Around the carrier serine: a minibinder tested one mutant at a time

The most distinctive residue of this site is a serine at the start of a helix, in an Asp-Ser-Met stretch. In carrier proteins, this is typically the serine that holds the phosphopantetheine arm on which cargo is carried. The target here is a carrier domain-containing protein from the PVC group of bacteria, and the binder is a 92-residue helical minibinder that sits over that serine and the surfaces beside it. Structures and outcomes alike are computed, not measured: every verdict on binding below is a prediction drawn from a modelled interface, and whether any of these designs really binds is unknown.

Target sequence: MKDNKDIVKKITDYIATNYSDRVDMTRLPMQGGLISYLGIDSMHSLEILIDMESIFGIEITDELLSIKLVDNVEYLTETISRILCKTG
Starting binder sequence: PSPAERETVSRVRKLAALAEGAADEDGPKAIEFFDSMLGAFDVAVREGFSLDARARRVLRALIEKAKTIPGFAPDRLRDGRRRVLRFIDRNQ

Here is the predicted structure of the unmutated complex.
């Protein structure tokens, strides 16, 4: 199991780069509520997941795609970690 | 297949998976994803793109789940479901 802090940092850096104009990064919800906090719609949610695949060099299989992945940074981190360990 | 065809098919599939995943927990989001999926699906139909077996499987799973999506307008759901099933069955 690799260091989830590296994964979390890449995710939060992505959010800071692409959404910092919308949010206070010191108050970013990490355990649910990210979608409401960022004010993003379904298409932005999809683009975030596509960007995560690109950033981490992974495929998030169809069975794993869920709104919870976009909404919950901890859950997304654990999911990415799991994918990286199993493919890698 | 062109990059545009691959992207469109991938969008249909991923939006369908997101809609199915939200169906029991976030009806409004499931509806948003379903509607977005239909938009990408309609592009694929207009452009003559082919949905691969993976995309068709995910769409069938969504259509089976869709009757349980809370708050979805019945006529809109039935129309979207009918269009998708007709397309999938004819491309077998």
């Amino acid at each position: 199991m690799k260091d989830n802090k590296d994964i979390v940092k890449k995710i939060t850096d992505y959010i800071a780069t692409n959404y910092s104009d919308r949010v206070d990064m010191t108050r970013l919800p990490m355990q649910g509520g990210l979608i409401s906090y960022l004010g993003i719609d379904s298409m932005h949610s999809l683009e975030i997941l596509i960007d995560m695949e690109s950033i981490f060099g992974i495929e998030i299989t169809d069975e794993l795609l869920s709104i919870k992945l976009v909404d919950n940074v901890e859950y997304l981190t654990e999911t990415i970690s799991r994918i990286l360990c199993k493919t890698g | 297949p062109s990059p545009a065809e691959r992207e469109t098919v991938s969008r249909v599939r991923k939006l369908a998976a997101l809609a199915e995943g939200a169906a029991d927990e976030d009806g409004p989001k499931a509806i948003e994803f379903f509607d977005s999926m239909l938009g990408a699906f309609d592009v694929a139909v207009r452009e003559g793109f082919s949905l691969d077996a993976r995309a068709r499987r995910v769409l069938r799973a969504l259509i089976e789940k869709a009757k349980t999506i809370p708050g979805f307008a019945p006529d809109r759901l039935r129309d979207g479901r009918r269009r998708v099933l007709r397309f999938i069955d004819r491309n077998q």

The serine is the target's Ser42. Around it lie greasy residues, among them Met43, Leu46, Leu49 and Leu65, and an acidic group made up of Glu53, Glu59 and Asp62. In the starting design, binder helix 1 covers much of the greasy surface with Leu15 and Leu18, while Lys14 and Arg13 reach acids. Helix 2 brings Phe33 and Ser36 to Ser42, and helix 3 points Arg54 at Glu59 and Asp62. This design is the first baseline.

The first mutant is Lys14Arg + Lys29Arg + Phe33Val. In the baseline, Lys14 lies against the target's Leu46 and Leu65 and forms a salt bridge with Glu53, Lys29 rests on Ile67, and Phe33 covers Ser42 and Ser45. Predicted binding is sharply reduced, so the baseline stays. The model no longer settles on a trustworthy placement, which leaves no new contacts to read. Both arginines keep the positive charge, so the smaller, non-aromatic valine may be the costlier change, but the three mutations are not separated.

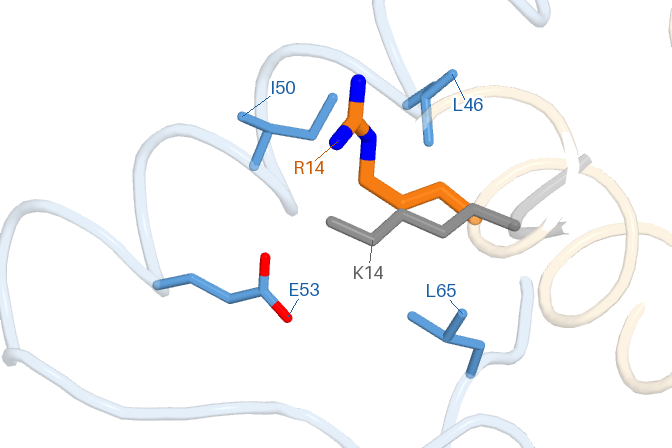
Lys14Arg laid onto the earlier design's pose, with the old side chain in gray, the new one in orange and the target's Leu46, Ile50, Glu53 and Leu65 in blue. These views use one predicted model apiece and draw its polar contacts as dashes; the description keeps to bonds found in a majority of the models.

Next comes Leu18Ala, alone. Leu18 sits on helix 1 and touches the target's Leu49, Leu65 and Ser66. With alanine there, predicted binding is much reduced, and the baseline is kept. The docked arrangement becomes too uncertain to list contacts. A likely reason is size: alanine is too small to fill the space leucine occupies against these residues.

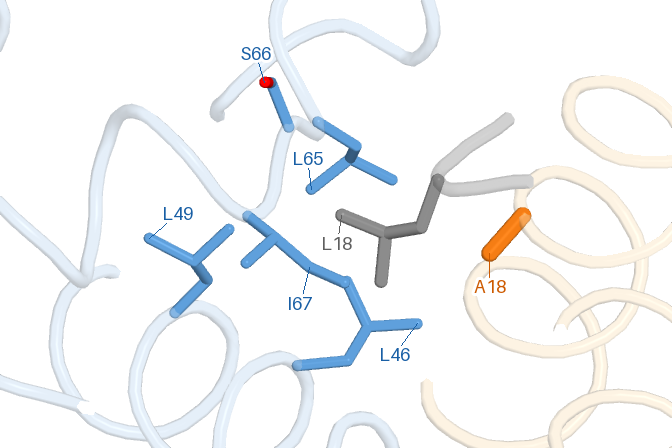
Leu18Ala, shown with the target's Leu46, Leu49, Leu65, Ser66 and Ile67.

The same leucine changes again in Leu18Gln + Arg54Glu + Arg57Glu. Arg54, on helix 3, forms salt bridges with the target's Glu59 and Asp62, while Arg57 has no steady contact. Predicted binding drops far below the baseline, which remains in place, and again no reliable pose emerges. Glutamate at position 54 would set negative charge against negative charge, a plausible source of trouble, though the polar glutamine at position 18 could contribute just as well.

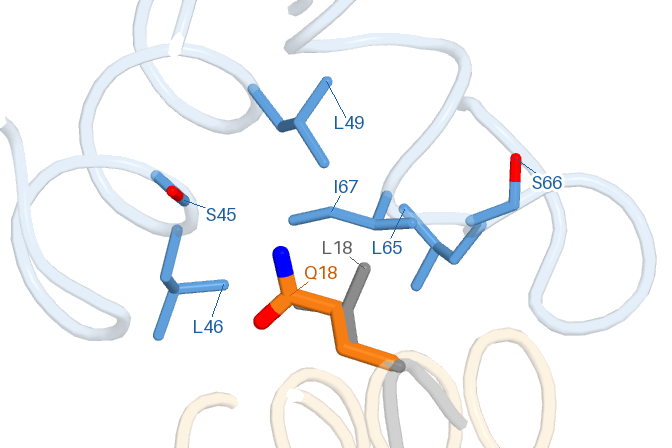
Leu18Gln laid onto the earlier design's pose, near the target's Ser45, Leu46, Leu49, Leu65, Ser66 and Ile67.

Arg13Ala + Arg57Pro + Val58Ile turns to the acidic side. Arg13 contacts the target's Asp62 and pairs with its charge; Val58, on helix 3, touches the same aspartate; Arg57 touches nothing steadily. The mutant's predicted binding is greatly reduced and the baseline is unchanged. The model offers no dependable interface to inspect. Alanine removes a charge that matched Asp62, but proline inside a helix can also disturb the fold, so the cause stays open.

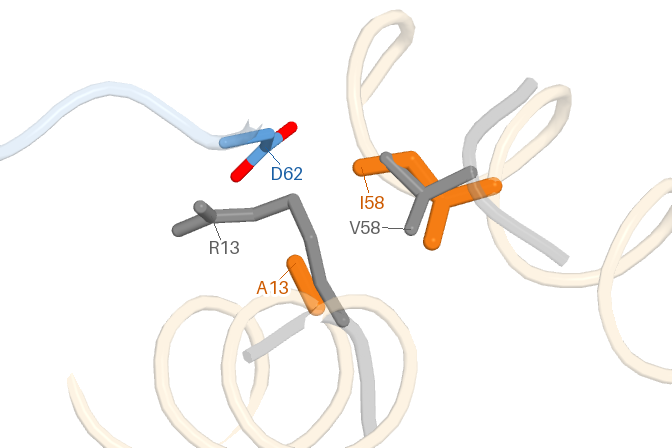
Arg13Ala and Val58Ile, shown with the target's Asp62.

Val58Lys looks at position 58 by itself. Valine rests against Asp62 in the baseline, and lysine would put a positive charge near that acid. Predicted binding is essentially unchanged, and the baseline carries on. Lys58 makes only slight contact with Asp62 and forms no salt bridge in the model, which may be why the added charge brings no gain.

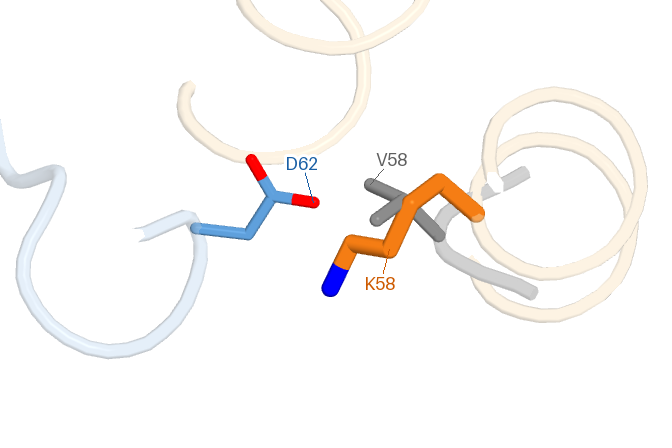
Val58Lys, shown with the target's Asp62.

Gly27Pro changes a residue near the start of helix 2 that has no steady contact with the target. Here predicted binding is improved, and this mutant becomes the new baseline. Pro27 doesn't touch the target either, so the contacts don't explain the gain. Proline is stiffer than glycine, and a better-held helix start is one possible reason.

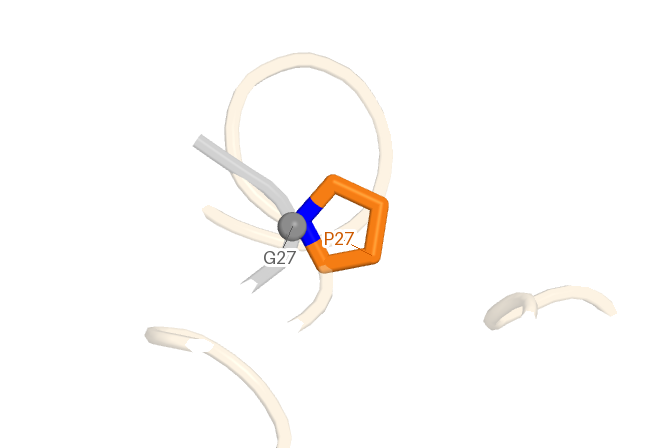
Gly27Pro, with no target residue close enough to be drawn.

On the new baseline, Arg13His + Glu32Trp + Arg54Leu alters three contacting residues. Arg13 pairs with Asp62, Arg54 with Glu59 and Asp62, and Glu32, on helix 2, touches Ser42. Predicted binding is reduced by a wide margin, and the mutant is dropped. Its pose can't be trusted. The loss of positive charge opposite the acids fits the result, yet the bulky tryptophan arrives at the same time and can't be ruled out.

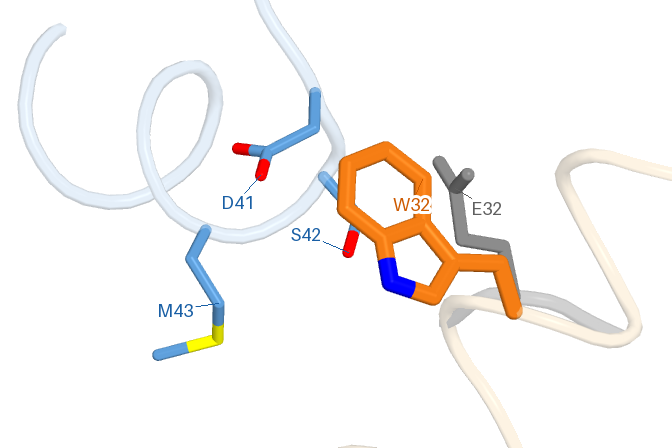
Glu32Trp laid onto the earlier design's pose, near the target's Asp41, Ser42 and Met43.

Leu15Trp + Asp26Leu combines a contact residue with a bystander. Leu15 lies on the target's Met43 and Leu46; Asp26, in the loop before helix 2, has no steady contact. The prediction is again far poorer binding, and the baseline holds. No convincing placement comes out of the model. Tryptophan is greasy enough for this surface but much larger than leucine, so crowding is a reasonable guess, with the loop mutation as an untested alternative.

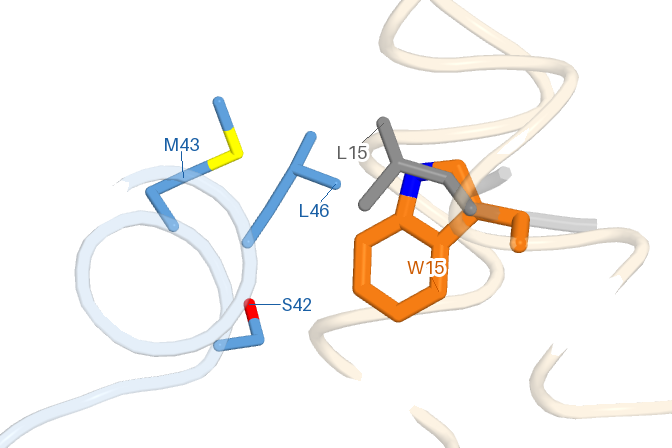
Leu15Trp laid onto the earlier design's pose, near the target's Ser42, Met43 and Leu46.

Glu20Ile swaps a charged residue for a greasy one on helix 1, at a position without steady target contact. Predicted binding is unchanged, near enough, and the baseline stays. Ile20 makes no contact either. Elsewhere, the hydrogen bond to Ser42 passes from Ser36 to Glu32, a shift that comes with no clear gain or loss.

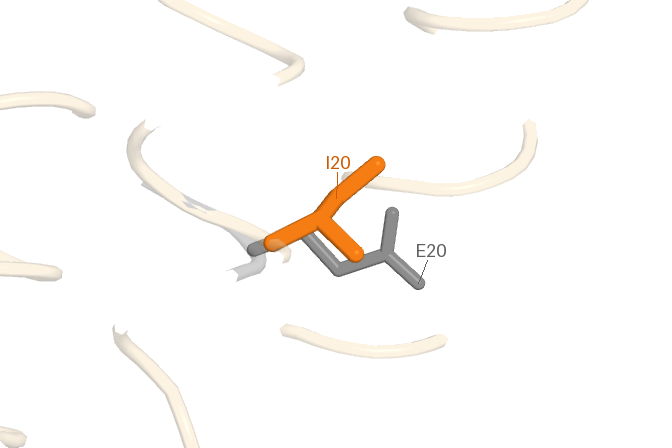
Glu20Ile, with no target residue close enough to be drawn.

Leu15Ala returns to the leucine over Met43 and Leu46, this time with a single mutation. Predicted binding is plainly reduced, so leucine remains in the baseline. Ala15 still touches Leu46 but loses Met43. Nearby, Arg11 and Lys14 also lose their contacts with Leu46, and Leu18 loses Leu49. The shorter side chain probably leaves this greasy patch less well covered.

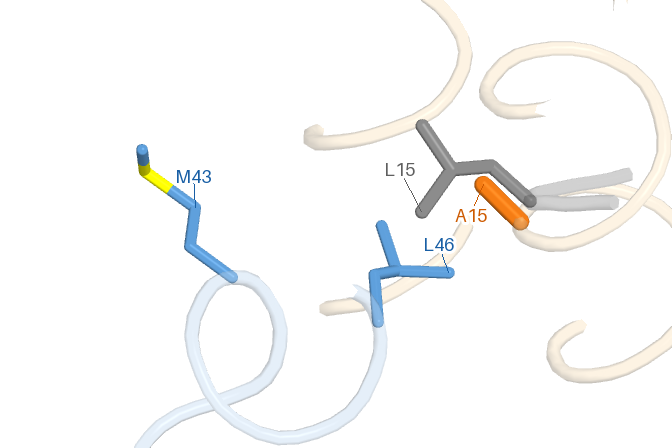
Leu15Ala, shown with the target's Met43 and Leu46.

Arg13Asn + Glu32Gln removes two charges while keeping both side chains polar. Arg13 has its salt bridge with Asp62, and Glu32 its contact with Ser42. Predicted binding falls steeply and the baseline is retained, with no usable pose to compare. Asparagine can't offer Asp62 a positive charge, which may matter here, but the change at position 32 clouds the reading.

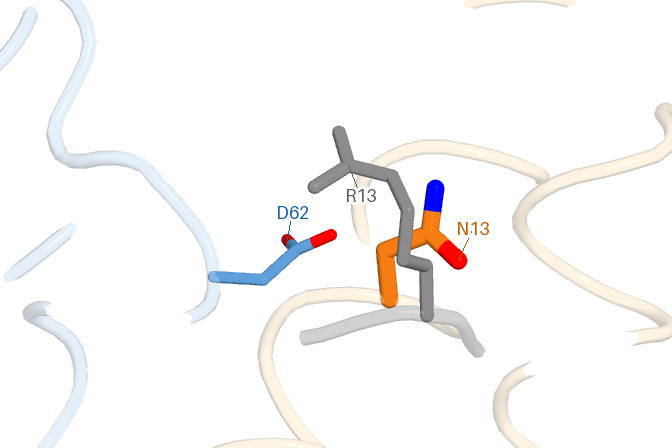
Arg13Asn laid onto the earlier design's pose, near the target's Asp62.

Gly21Ala + Phe41Asn changes two residues, on helices 1 and 2, that have no steady contact with the target. Predicted binding is improved, and the pair moves into the baseline. Ala21 now just grazes Leu65 and Ser66, while Asn41 stays clear of the target. The neighboring Ala22 gains contact with Ile67, and Leu18 gives up Leu49. Alanine generally suits a helix better than glycine, which may help, but the two mutations can't be credited separately.

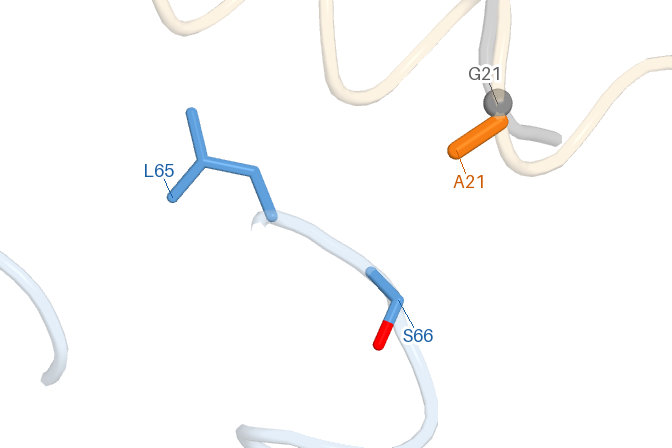
Gly21Ala, shown with the target's Leu65 and Ser66.

Arg46Ala removes a charged side chain from helix 2, where it has no steady contact with the target. Predicted binding is about the same, so the baseline isn't replaced. Ala46 makes no contact either, in keeping with a position that matters little to the interface.

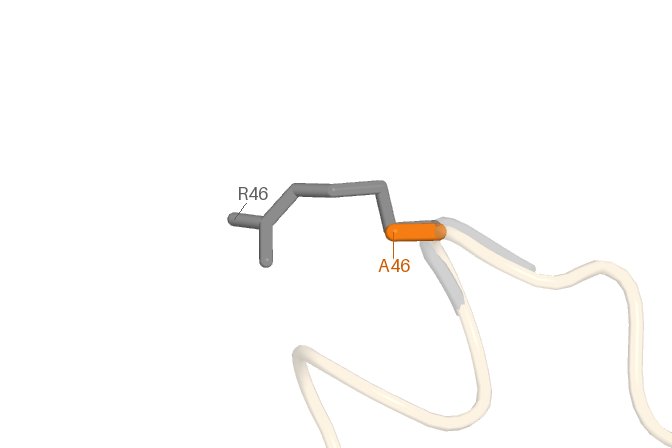
Arg46Ala, with no target residue close enough to be drawn.

Ser36Val acts directly at the carrier serine. Ser36, on helix 2, hydrogen-bonds to Ser42 and also rests on Met43. Predicted binding is severely reduced, and Ser36 stays in the baseline. The model gives no firm pose for the mutant. Valine is close to serine in size but can't hydrogen-bond through its side chain, so lost polarity beside Ser42 is the likely problem.

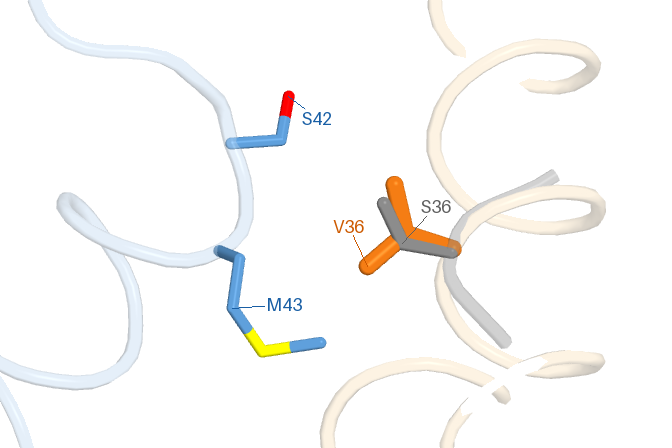
Ser36Val, shown with the target's Ser42 and Met43.

Ala40Val + Lys67Pro + Asp89Glu spreads its mutations over helices 2, 3 and 4. None of the three original residues has a steady target contact. Predicted binding is greatly improved, and the mutant becomes the baseline. Val40 now reaches Met43, and Leu18 regains Leu49, while Pro67 and Glu89 remain away from the target. A larger greasy side chain suits Met43, but the share owed to each mutation is unknown.

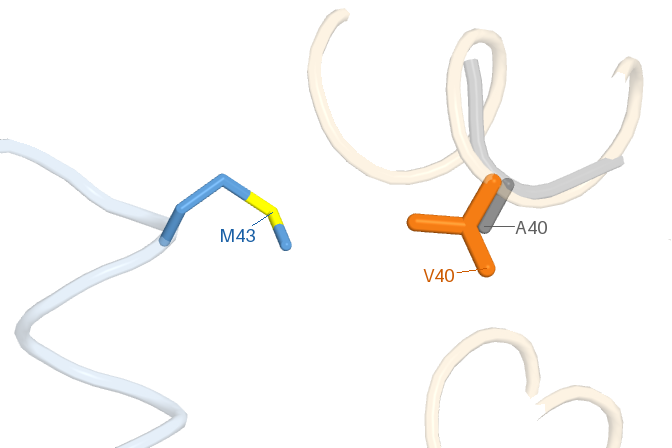
Ala40Val, shown with the target's Met43.

Arg13Asn + Arg54Lys tests the acidic side against this baseline, in which Arg13 pairs with Asp62 and Arg54 bridges Glu59 and Asp62. Predicted binding is strongly reduced, and both arginines are kept. This time the contacts can be read: Asn13 hardly meets Asp62, and Lys54 keeps its salt bridge with Asp62 but loses the one with Glu59. Weaker charge pairing fits the outcome, though the two changes remain entangled.

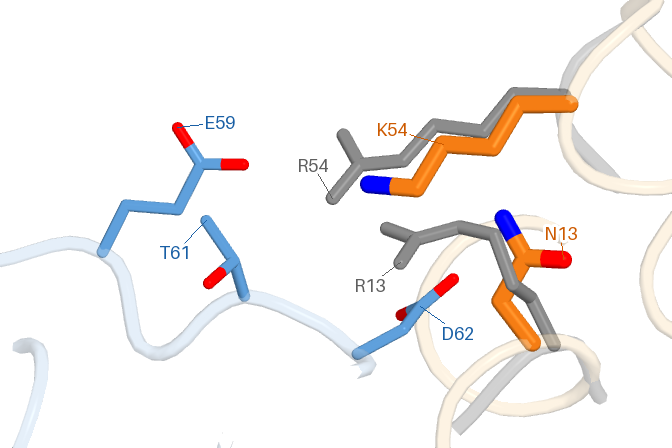
Arg54Lys and Arg13Asn, shown with the target's Glu59, Thr61 and Asp62.

The best design overall is therefore the Ala40Val + Lys67Pro + Asp89Glu mutant, which also carries Gly27Pro, Gly21Ala and Phe41Asn. Its predicted binding is far better than the starting design's.

Best binder sequence: PSPAERETVSRVRKLAALAEAAADEDPPKAIEFFDSMLGVNDVAVREGFSLDARARRVLRALIEKAPTIPGFAPDRLRDGRRRVLRFIERNQ

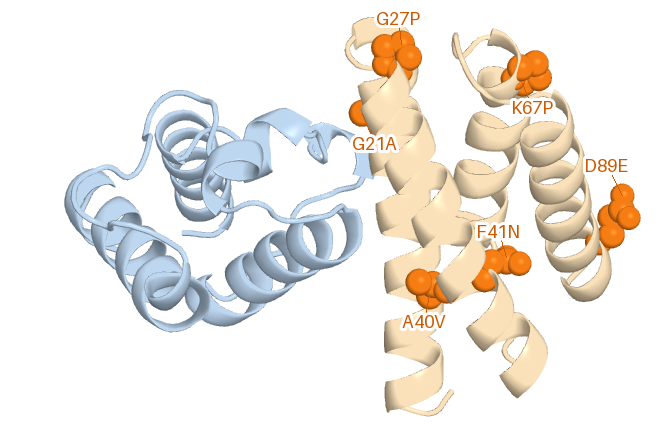
The whole final complex, with the target in pale blue, the binder in pale orange and the side chains that differ from the start as orange spheres.

What the predictions favor is a binder that treats this site as two surfaces joined at Ser42. Over Met43, Leu46, Leu49 and Leu65, it wants medium-sized greasy side chains. Leucine at binder positions 15 and 18 has the clearest support, since cutting either one to alanine is costly by itself. Valine at position 40 adds a contact with Met43, within a mutant whose gain can't be divided.

At Ser42, the small, polar Ser36 is the side chain to keep, because valine alone there is predicted to be very harmful. Phe33 and Glu32 also touch Ser42, but they change only alongside other residues, so their own worth is unsettled.

Facing Glu59 and Asp62, the binder appears to want positive charge, with arginine at positions 13 and 54. Every mutant that changes either one fares much worse, yet always in combination, so this is a strong hint and not an isolated result. Position 58 matters less, as lysine does about as well as valine.

The things to avoid are shrinking the central leucines, removing the polar group beside Ser42 and, more tentatively, placing neutral or negative side chains opposite the acids. Positions away from the target deserve attention too: Gly27Pro improves the prediction without touching the target at all.